Researcher: The surface this binder covers, on a bacterial polymerase nucleotidyl transferase domain-containing protein, combines exposed hydrophobic side chains with acidic and basic patches.

The target is: MKAIRRATQKEIKDLSEQIAREFHPTKIILFGSYAHGKPSWDSDVDLLIVMPFKGRPNRQAVEIRSRIDTPVALDLLVRTPQQVSQRLAMGDTFMCDILERGEVVYEAHN

The starting 83-residue minibinder is: STVREAIEELKSQLLSEGLLSESEIKELEEALEIYGGYIEEDIAAQKIASVLKKLAGSDEKKAWKMNDILYDIILEAREEEAQ

Backbone model:
Amino acid sequence: MKAIRRATQKEIKDLSEQIAREFHPTKIILFGSYAHGKPSWDSDVDLLIVMPFKGRPNRQAVEIRSRIDTPVALDLLVRTPQQVSQRLAMGDTFMCDILERGEVVYEAHN
Amino acid sequence: STVREAIEELKSQLLSEGLLSESEIKELEEALEIYGGYIEEDIAAQKIASVLKKLAGSDEKKAWKMNDILYDIILEAREEEAQ
């Protein structure tokens, strides 16, 4: 556990912009307690990173994590646009909730 | 190699990660017997997800982790080859 205090919205935005510069995601969405709950001092910042990639999502998440240096405790969920679409088509209500109620903190312009 | 295999993998992973107890796995199994006659995979997945959410109670992090594991397993089984 790396965080000893809650992350600020500016820290989350700055982190998202750092990720965007390096990995060129389609979208980054903040979800979980930081988006619509009451985060505690030990809450992770939950980010969905929608981006093209090959291979396993967990390996992509590790690669992203290895390139960022932050005191913010992060939970990264990395999915391709197709993986997101597949979960929505199956009725994955948590994916739907992330997309509908999450806070978009980065979105690519076309 | 399908819904049954996915269910066994799901139970194993939820237990090994400590997300459900053995008694909660038994509750999940009982709920799955009710839905086992419904072949449509998407509907079965949604019903399993509903049971998992109920078992997680108010622990939202646990709920989404179990849901994510469920859908990962099902989608991986669908795409065992590069479709």

How do they meet?

Modeller: Mostly through binder helix 4, which lies across target Met90 and Phe94 and reaches both kinds of charge. All structures here are computed, so read every binding effect as a prediction, not a measurement. Each step makes substitutions in the best binder so far, the reference.

Researcher: Is p.Lys61Asn with p.Leu75Trp good or bad for binding?

Modeller: Bad; predicted binding drops sharply. In the reference, binder Lys61 forms salt bridges with target Asp44, Asp46 and Asp75, while binder Leu75 rests against target Gln86, Arg87 and Met90. The variant cannot be placed reliably. Lost charge or added bulk could be responsible.

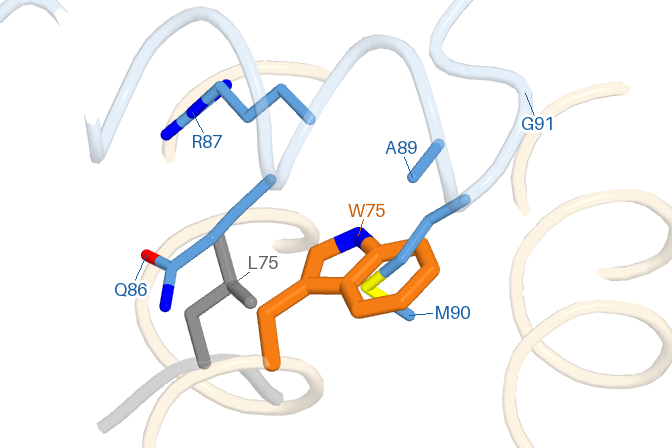
The p.Leu75Trp substitution is overlaid on the earlier pose near target Gln86, Arg87 and Met90, with the old side chain gray, the new orange and the target's residues blue. Each close-up shows one of several predicted models, with close polar atoms joined by dashes; some don't hold up in repeat predictions, and the text doesn't count them.

Researcher: Do p.Ala63Met and p.Asp68Arg reduce affinity?

Modeller: Yes, predicted affinity falls greatly, and no dependable pose emerges. Binder Ala63 sits against target Phe94, where methionine may not fit. Binder Asp68 pairs with target Arg79 and Arg87, which would probably repel an arginine.

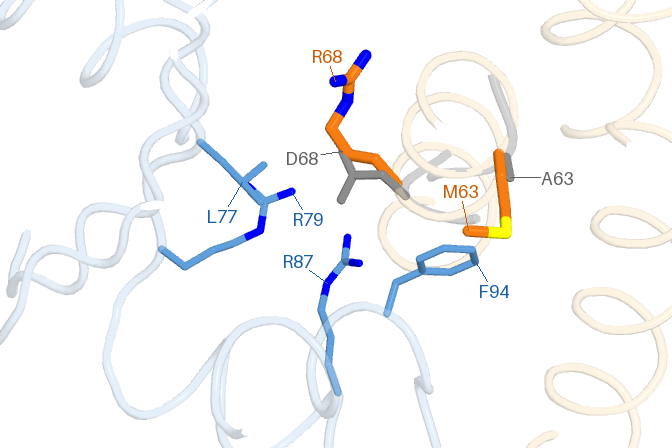
Here p.Asp68Arg and p.Ala63Met are overlaid on the earlier pose beside target Arg79, Arg87 and Phe94.

Researcher: How does p.Glu60Tyr with p.Asp72Ser compare with the reference?

Modeller: It outperforms it in the predictions and becomes the new reference. On binder helix 4, Glu60 has no stable partner, whereas tyrosine reaches target Phe31, Gly32 and Phe94. Binder Ser72 trades salt bridges with target Arg79 and Arg87 for a hydrogen bond to the latter. The added aromatic packing plausibly helps, though neither substitution is tested alone.

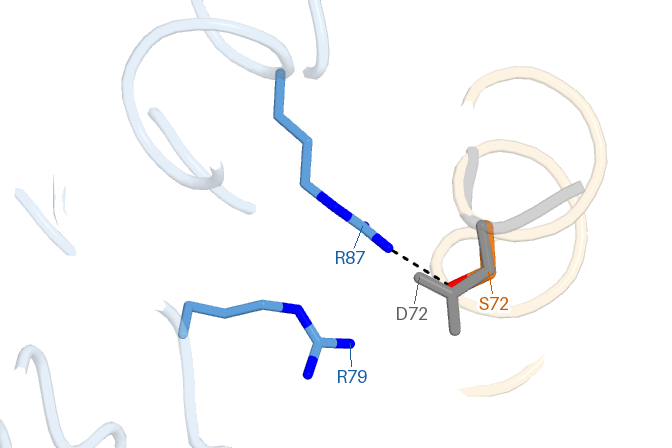
The p.Asp72Ser site appears with target Arg79 and Arg87.

Researcher: Do p.Ala63Gly and p.Asp68Leu enhance binding?

Modeller: No, modelled binding is much poorer, with no trustworthy placement. Leucine cannot replace the aspartate's salt bridges to target Arg79 and Arg87. Glycine removes the methyl group facing target Phe94 and may loosen the binder's helix.

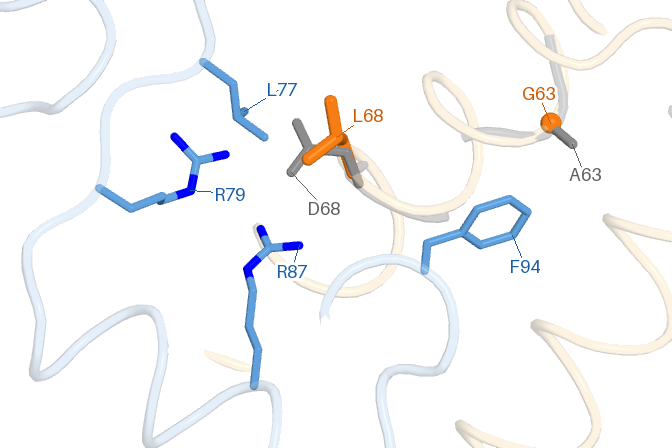
Both p.Asp68Leu and p.Ala63Gly are superimposed on the earlier pose near target Arg79, Arg87 and Phe94.

Researcher: Do p.Ala45Ile, p.Lys65Gln and p.Tyr71Asp strengthen or weaken the complex?

Modeller: They are predicted to weaken it severely, leaving its geometry uncertain. Binder Ala45, in helix 3, only grazes target Met90, as binder Lys65 does target Asp75. Binder Tyr71, however, lies against target Met90 and Asp92. Aspartate there would give up the ring and put like charges together, which may contribute.

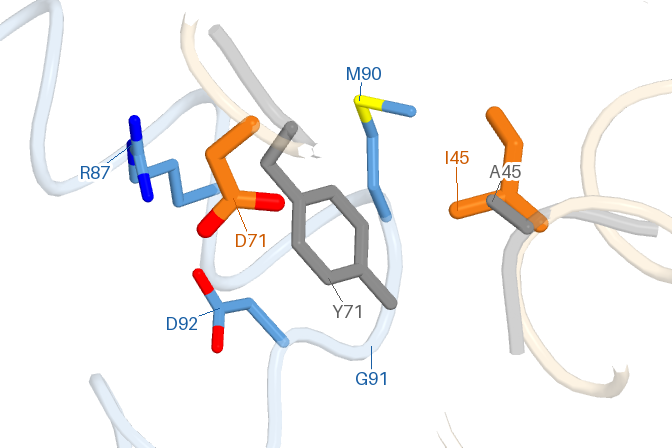
The earlier pose is overlaid with p.Tyr71Asp and p.Ala45Ile near target Met90 and Asp92.

Researcher: Would p.Ser50Ala and p.Trp64Arg hurt how the binder sticks?

Modeller: No, they are expected to help, and both carry forward. Binder position 50 has no lasting target contact either way. Binder Trp64 lies against target Phe31, Leu77 and Phe94; arginine keeps both phenylalanine contacts and adds a salt bridge to target Asp75. Its long stem and charged tip seem suited to a hydrophobic patch with an acidic edge, although the alanine may also contribute.

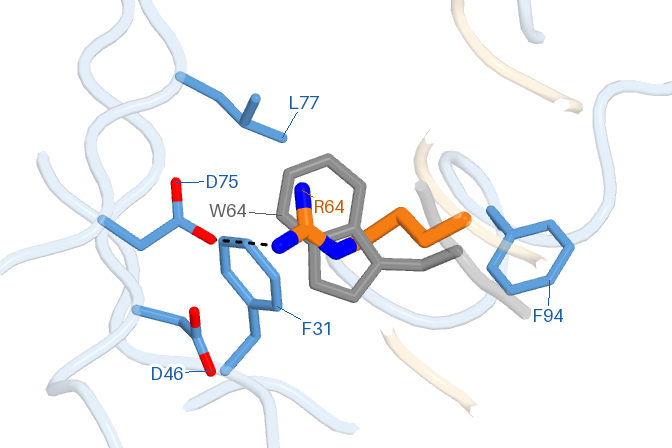
The p.Trp64Arg site is shown among target Phe31, Asp75, Leu77 and Phe94.

Researcher: Are p.Lys61Tyr and p.Arg78Phe a good idea or a bad one?

Modeller: Bad; computed binding drops steeply. Binder Lys61 bridges to target Asp44 and Asp75, but tyrosine merely brushes the latter, suggesting that the charge matters. Binder Phe78 still meets target Met90, as the arginine does. Elsewhere, binder Asp42 and Gln46 lose their hold on that methionine.

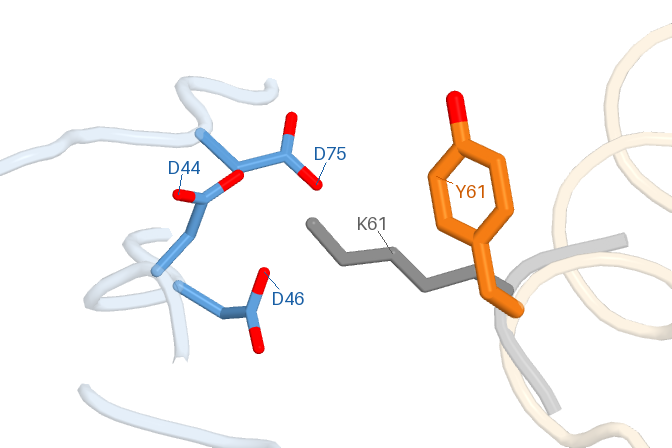
Here p.Lys61Tyr appears with target Asp44, Asp46 and Asp75.

Researcher: Does p.Asn67Met with p.Arg78Phe lower affinity?

Modeller: Yes, by a wide predicted margin. Binder Asn67 hydrogen-bonds to target Asp92 and touches target Phe94, and methionine cannot donate that bond. With no reliable pose, I cannot separate this from replacing the arginine beside target Met90.

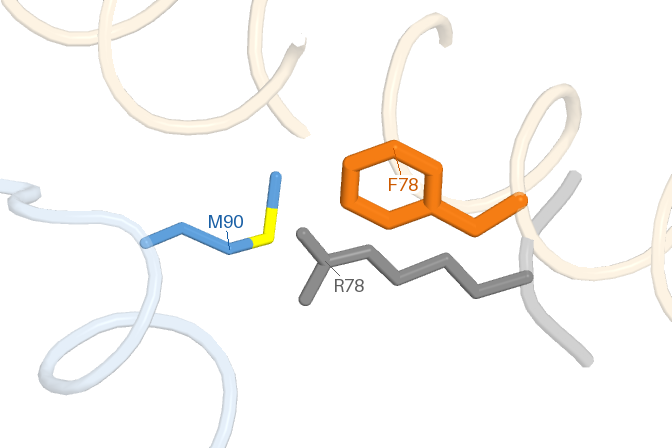
The p.Arg78Phe site is drawn with target Met90.

Researcher: How do p.Ala63Gln and p.Arg78Ser measure up to the reference?

Modeller: They fall short in predicted affinity. Glutamine preserves the alanine's contact with target Phe94, while serine loses the arginine's contact with target Met90. Serine may simply be too short, though glutamine could carry its own cost.

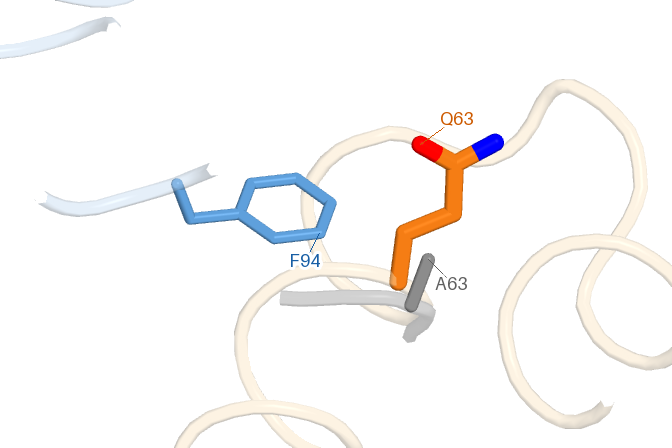
The p.Ala63Gln site appears beside target Phe94.

Researcher: Do p.Ala63Ser and p.Arg64Asn improve binding?

Modeller: No, predicted binding is far weaker. Binder Ser63 loses target Phe94. Binder Asn64 keeps that ring but gives up target Phe31 and the salt bridge to target Asp75. Binder Tyr60 and Asn67 also slip off target Phe94, and a contact gained between binder Gln46 and target Gly91 apparently cannot compensate.

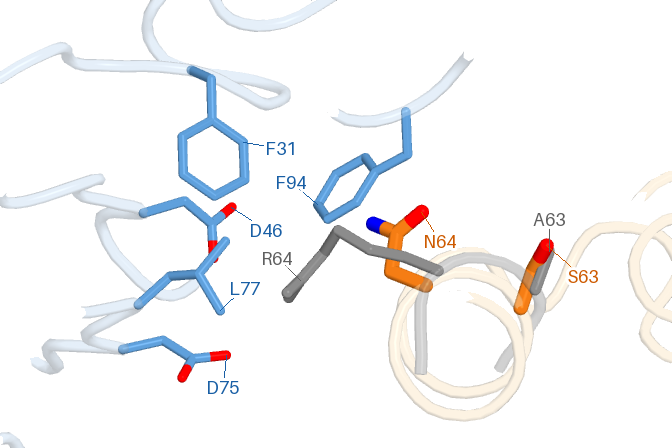
Both p.Arg64Asn and p.Ala63Ser are shown with target Phe31, Asp75 and Phe94.

Researcher: Do p.Tyr38Met, p.Asp59Ser and p.Glu81Ala make the complex stronger or weaker?

Modeller: Stronger, as modelled, and all three join the reference. Binder positions 38 and 59 lie in loops and 81 in helix 4. None steadily touches the target before or after, so contacts do not explain the gain.

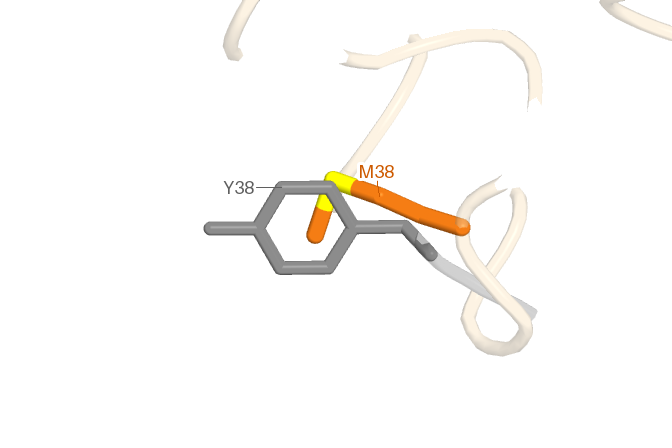
The p.Tyr38Met site has no target residue near enough to draw.

Researcher: Would p.Ser12Lys and p.Lys53Val harm binding?

Modeller: No real effect is predicted, so the reference stays. Binder position 12, in helix 1, remains uninvolved. Valine in helix 3 gains a contact with target Phe94 that lysine lacks, without evident benefit.

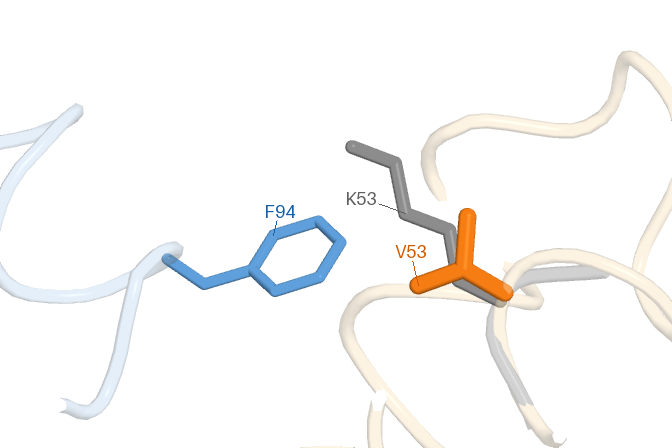
Here p.Lys53Val is drawn beside target Phe94.

Researcher: What about p.Leu20Phe with p.Glu30Lys, good or bad?

Modeller: Bad; predicted binding falls a long way. Neither binder site, in a loop and helix 2 respectively, engages the target before or after. Yet binder Asp42 and Gln46 lose target Met90, and binder Lys61 loses target Asp46, while binder Lys65 gains target Asp75 and binder Tyr71 gains target Arg87. That suggests an indirect shift in how the binder sits.

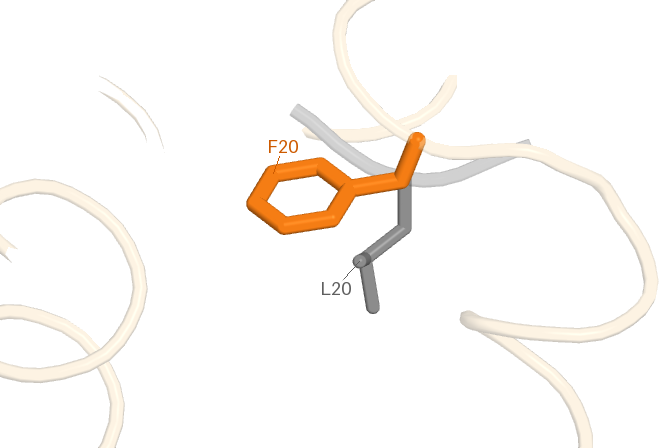
For p.Leu20Phe, the old binder is overlaid on the new pose, with no target residue close enough to show.

Researcher: Do p.Glu5Lys, p.Ile7Tyr and p.Lys53Val reduce affinity?

Modeller: No, computed affinity stays about the same, and they are not kept. The binder's helix 1 positions make no consistent target contact in either form. Its Val53 again reaches target Phe94, so an extra contact need not mean a better design.

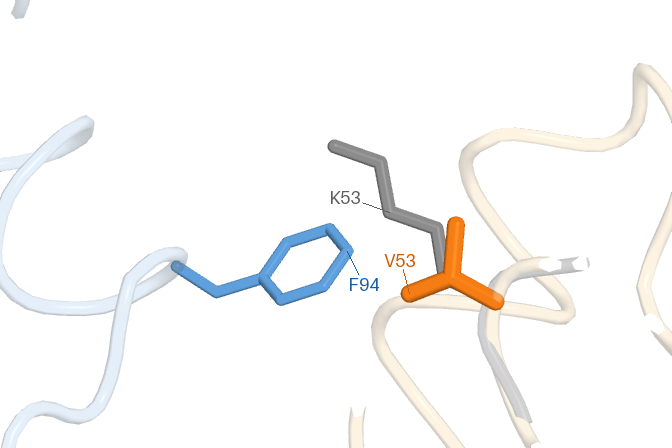
Target Phe94 is shown next to p.Lys53Val.

Researcher: How does a variant with p.Arg64Tyr, p.Asn67Leu and p.Asp68Thr compare?

Modeller: It falls far below the reference in the predictions and has no convincing pose. Tyrosine cannot keep the salt bridge to target Asp75, leucine the hydrogen bond to target Asp92, or threonine the bridges to target Arg79 and Arg87. Together they probably strip away the polar pairings that align helix 4.

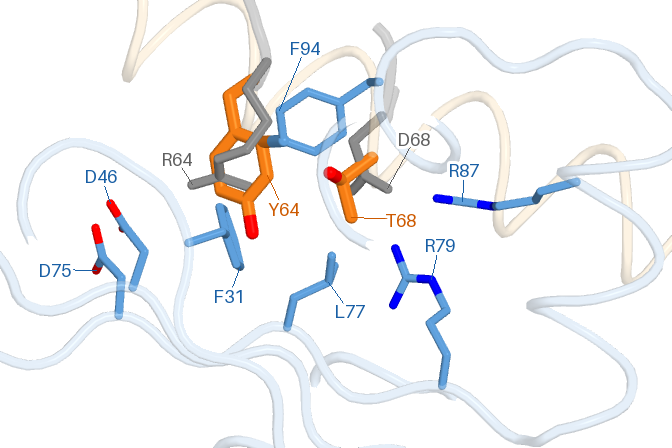
Here p.Arg64Tyr and p.Asp68Thr appear with target Asp75, Arg79, Arg87 and Phe94.

Researcher: Do p.Tyr71Phe, p.Leu75Ala and p.Arg78Glu enhance binding?

Modeller: No, they reduce predicted binding. Binder Phe71 retains target Met90 and Asp92 and adds target Arg87. But binder Ala75 only skims target Gln86 and Met90, where leucine fits closely, and binder Glu78 leaves that methionine, as do binder Asp42 and Gln46. Uncovering it is a plausible cost.

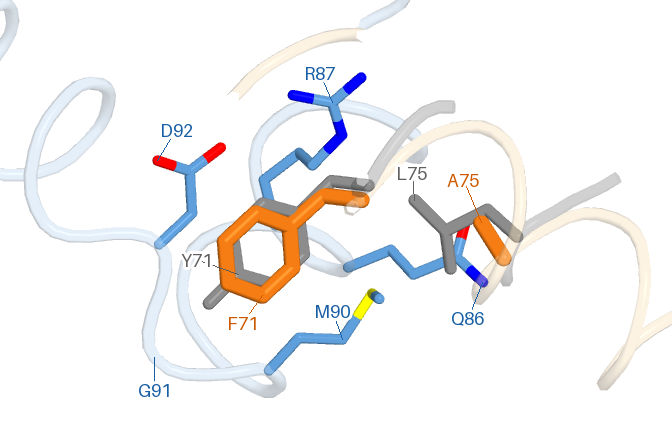
Both p.Tyr71Phe and p.Leu75Ala are drawn with target Gln86, Arg87, Met90 and Asp92.

Researcher: Do p.Arg64Lys, p.Asp68Leu and p.Arg78Lys strengthen or weaken the complex?

Modeller: They weaken the modelled complex greatly, and its arrangement is unresolved. The lysines preserve charge, though perhaps not the arginines' packing against target Phe31, Leu77, Phe94 and Met90. Leucine again removes the acid facing target Arg79 and Arg87, a likely but unproven cause.

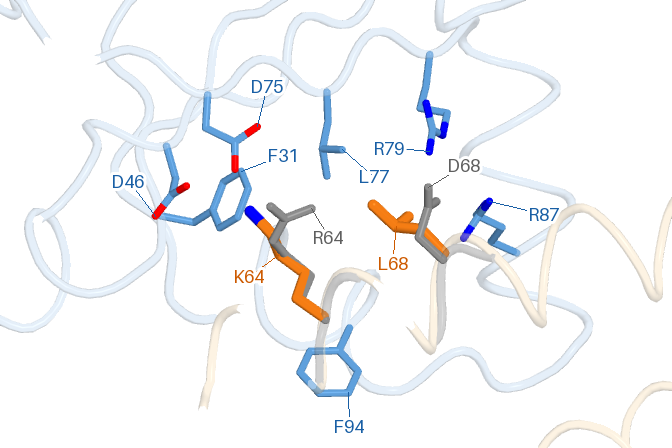
The earlier pose is overlaid with p.Arg64Lys and p.Asp68Leu near target Asp75, Arg79, Arg87 and Phe94.

Researcher: Would p.Ala63Gly and p.Tyr71Asn hurt binding?

Modeller: Yes, they are predicted to hurt badly, and the binder finds no clear position. Both shrink side chains, one facing target Phe94 and the other target Met90 and Asp92, so lost packing is a reasonable inference.

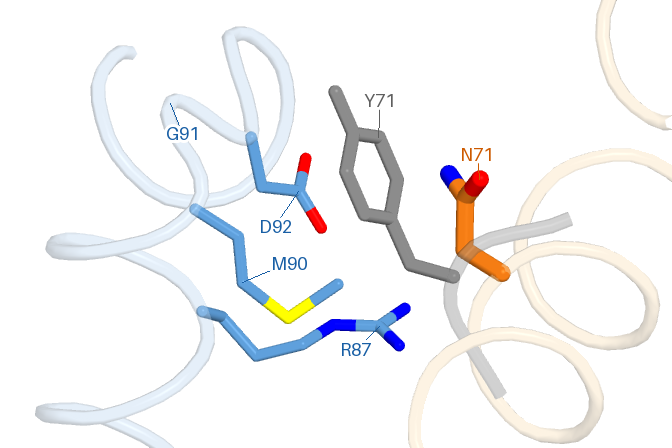
The p.Tyr71Asn site appears with target Arg87, Met90 and Asp92.

Researcher: Which design is best overall?

Modeller: The one carrying p.Tyr38Met, p.Ser50Ala, p.Asp59Ser, p.Glu60Tyr, p.Trp64Arg, p.Asp72Ser and p.Glu81Ala, which is predicted to bind far better than the start, with a confidently modelled interface.

Its sequence is: STVREAIEELKSQLLSEGLLSESEIKELEEALEIYGGMIEEDIAAQKIAAVLKKLAGSSYKKARKMNDILYSIILEAREEAAQ

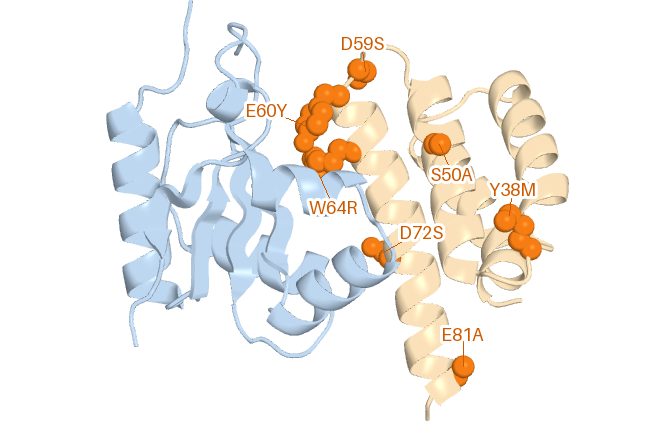
The whole complex shows the target in pale blue, the binder in pale orange and side chains differing from the start as orange spheres.

Researcher: What does this target want from a binder?

Modeller: The predictions favor a helix that covers both hydrophobic patches and matches the neighbouring charges. Around target Phe31 and Phe94, that means an aromatic binder Tyr60, a small Ala63, and an Arg64 that also pairs with target Asp75. Around target Met90, it means substantial side chains, binder Tyr71, Ile74, Leu75 and Arg78, supported by Asp42 and Gln46 from helix 3.

They also favor a positive binder Lys61 at the target's aspartate cluster, a negative binder Asp68 at target Arg79 and Arg87, and hydrogen bonds from binder Asn67 and Ser72 to target Asp92 and Arg87, respectively. Because the substitutions come in groups, these individual roles remain inferences. The predictions argue against removing or reversing the charges at binder positions 61, 64 and 68, trimming the side chains over the hydrophobic patches, or assuming that positions outside the interface are free to change.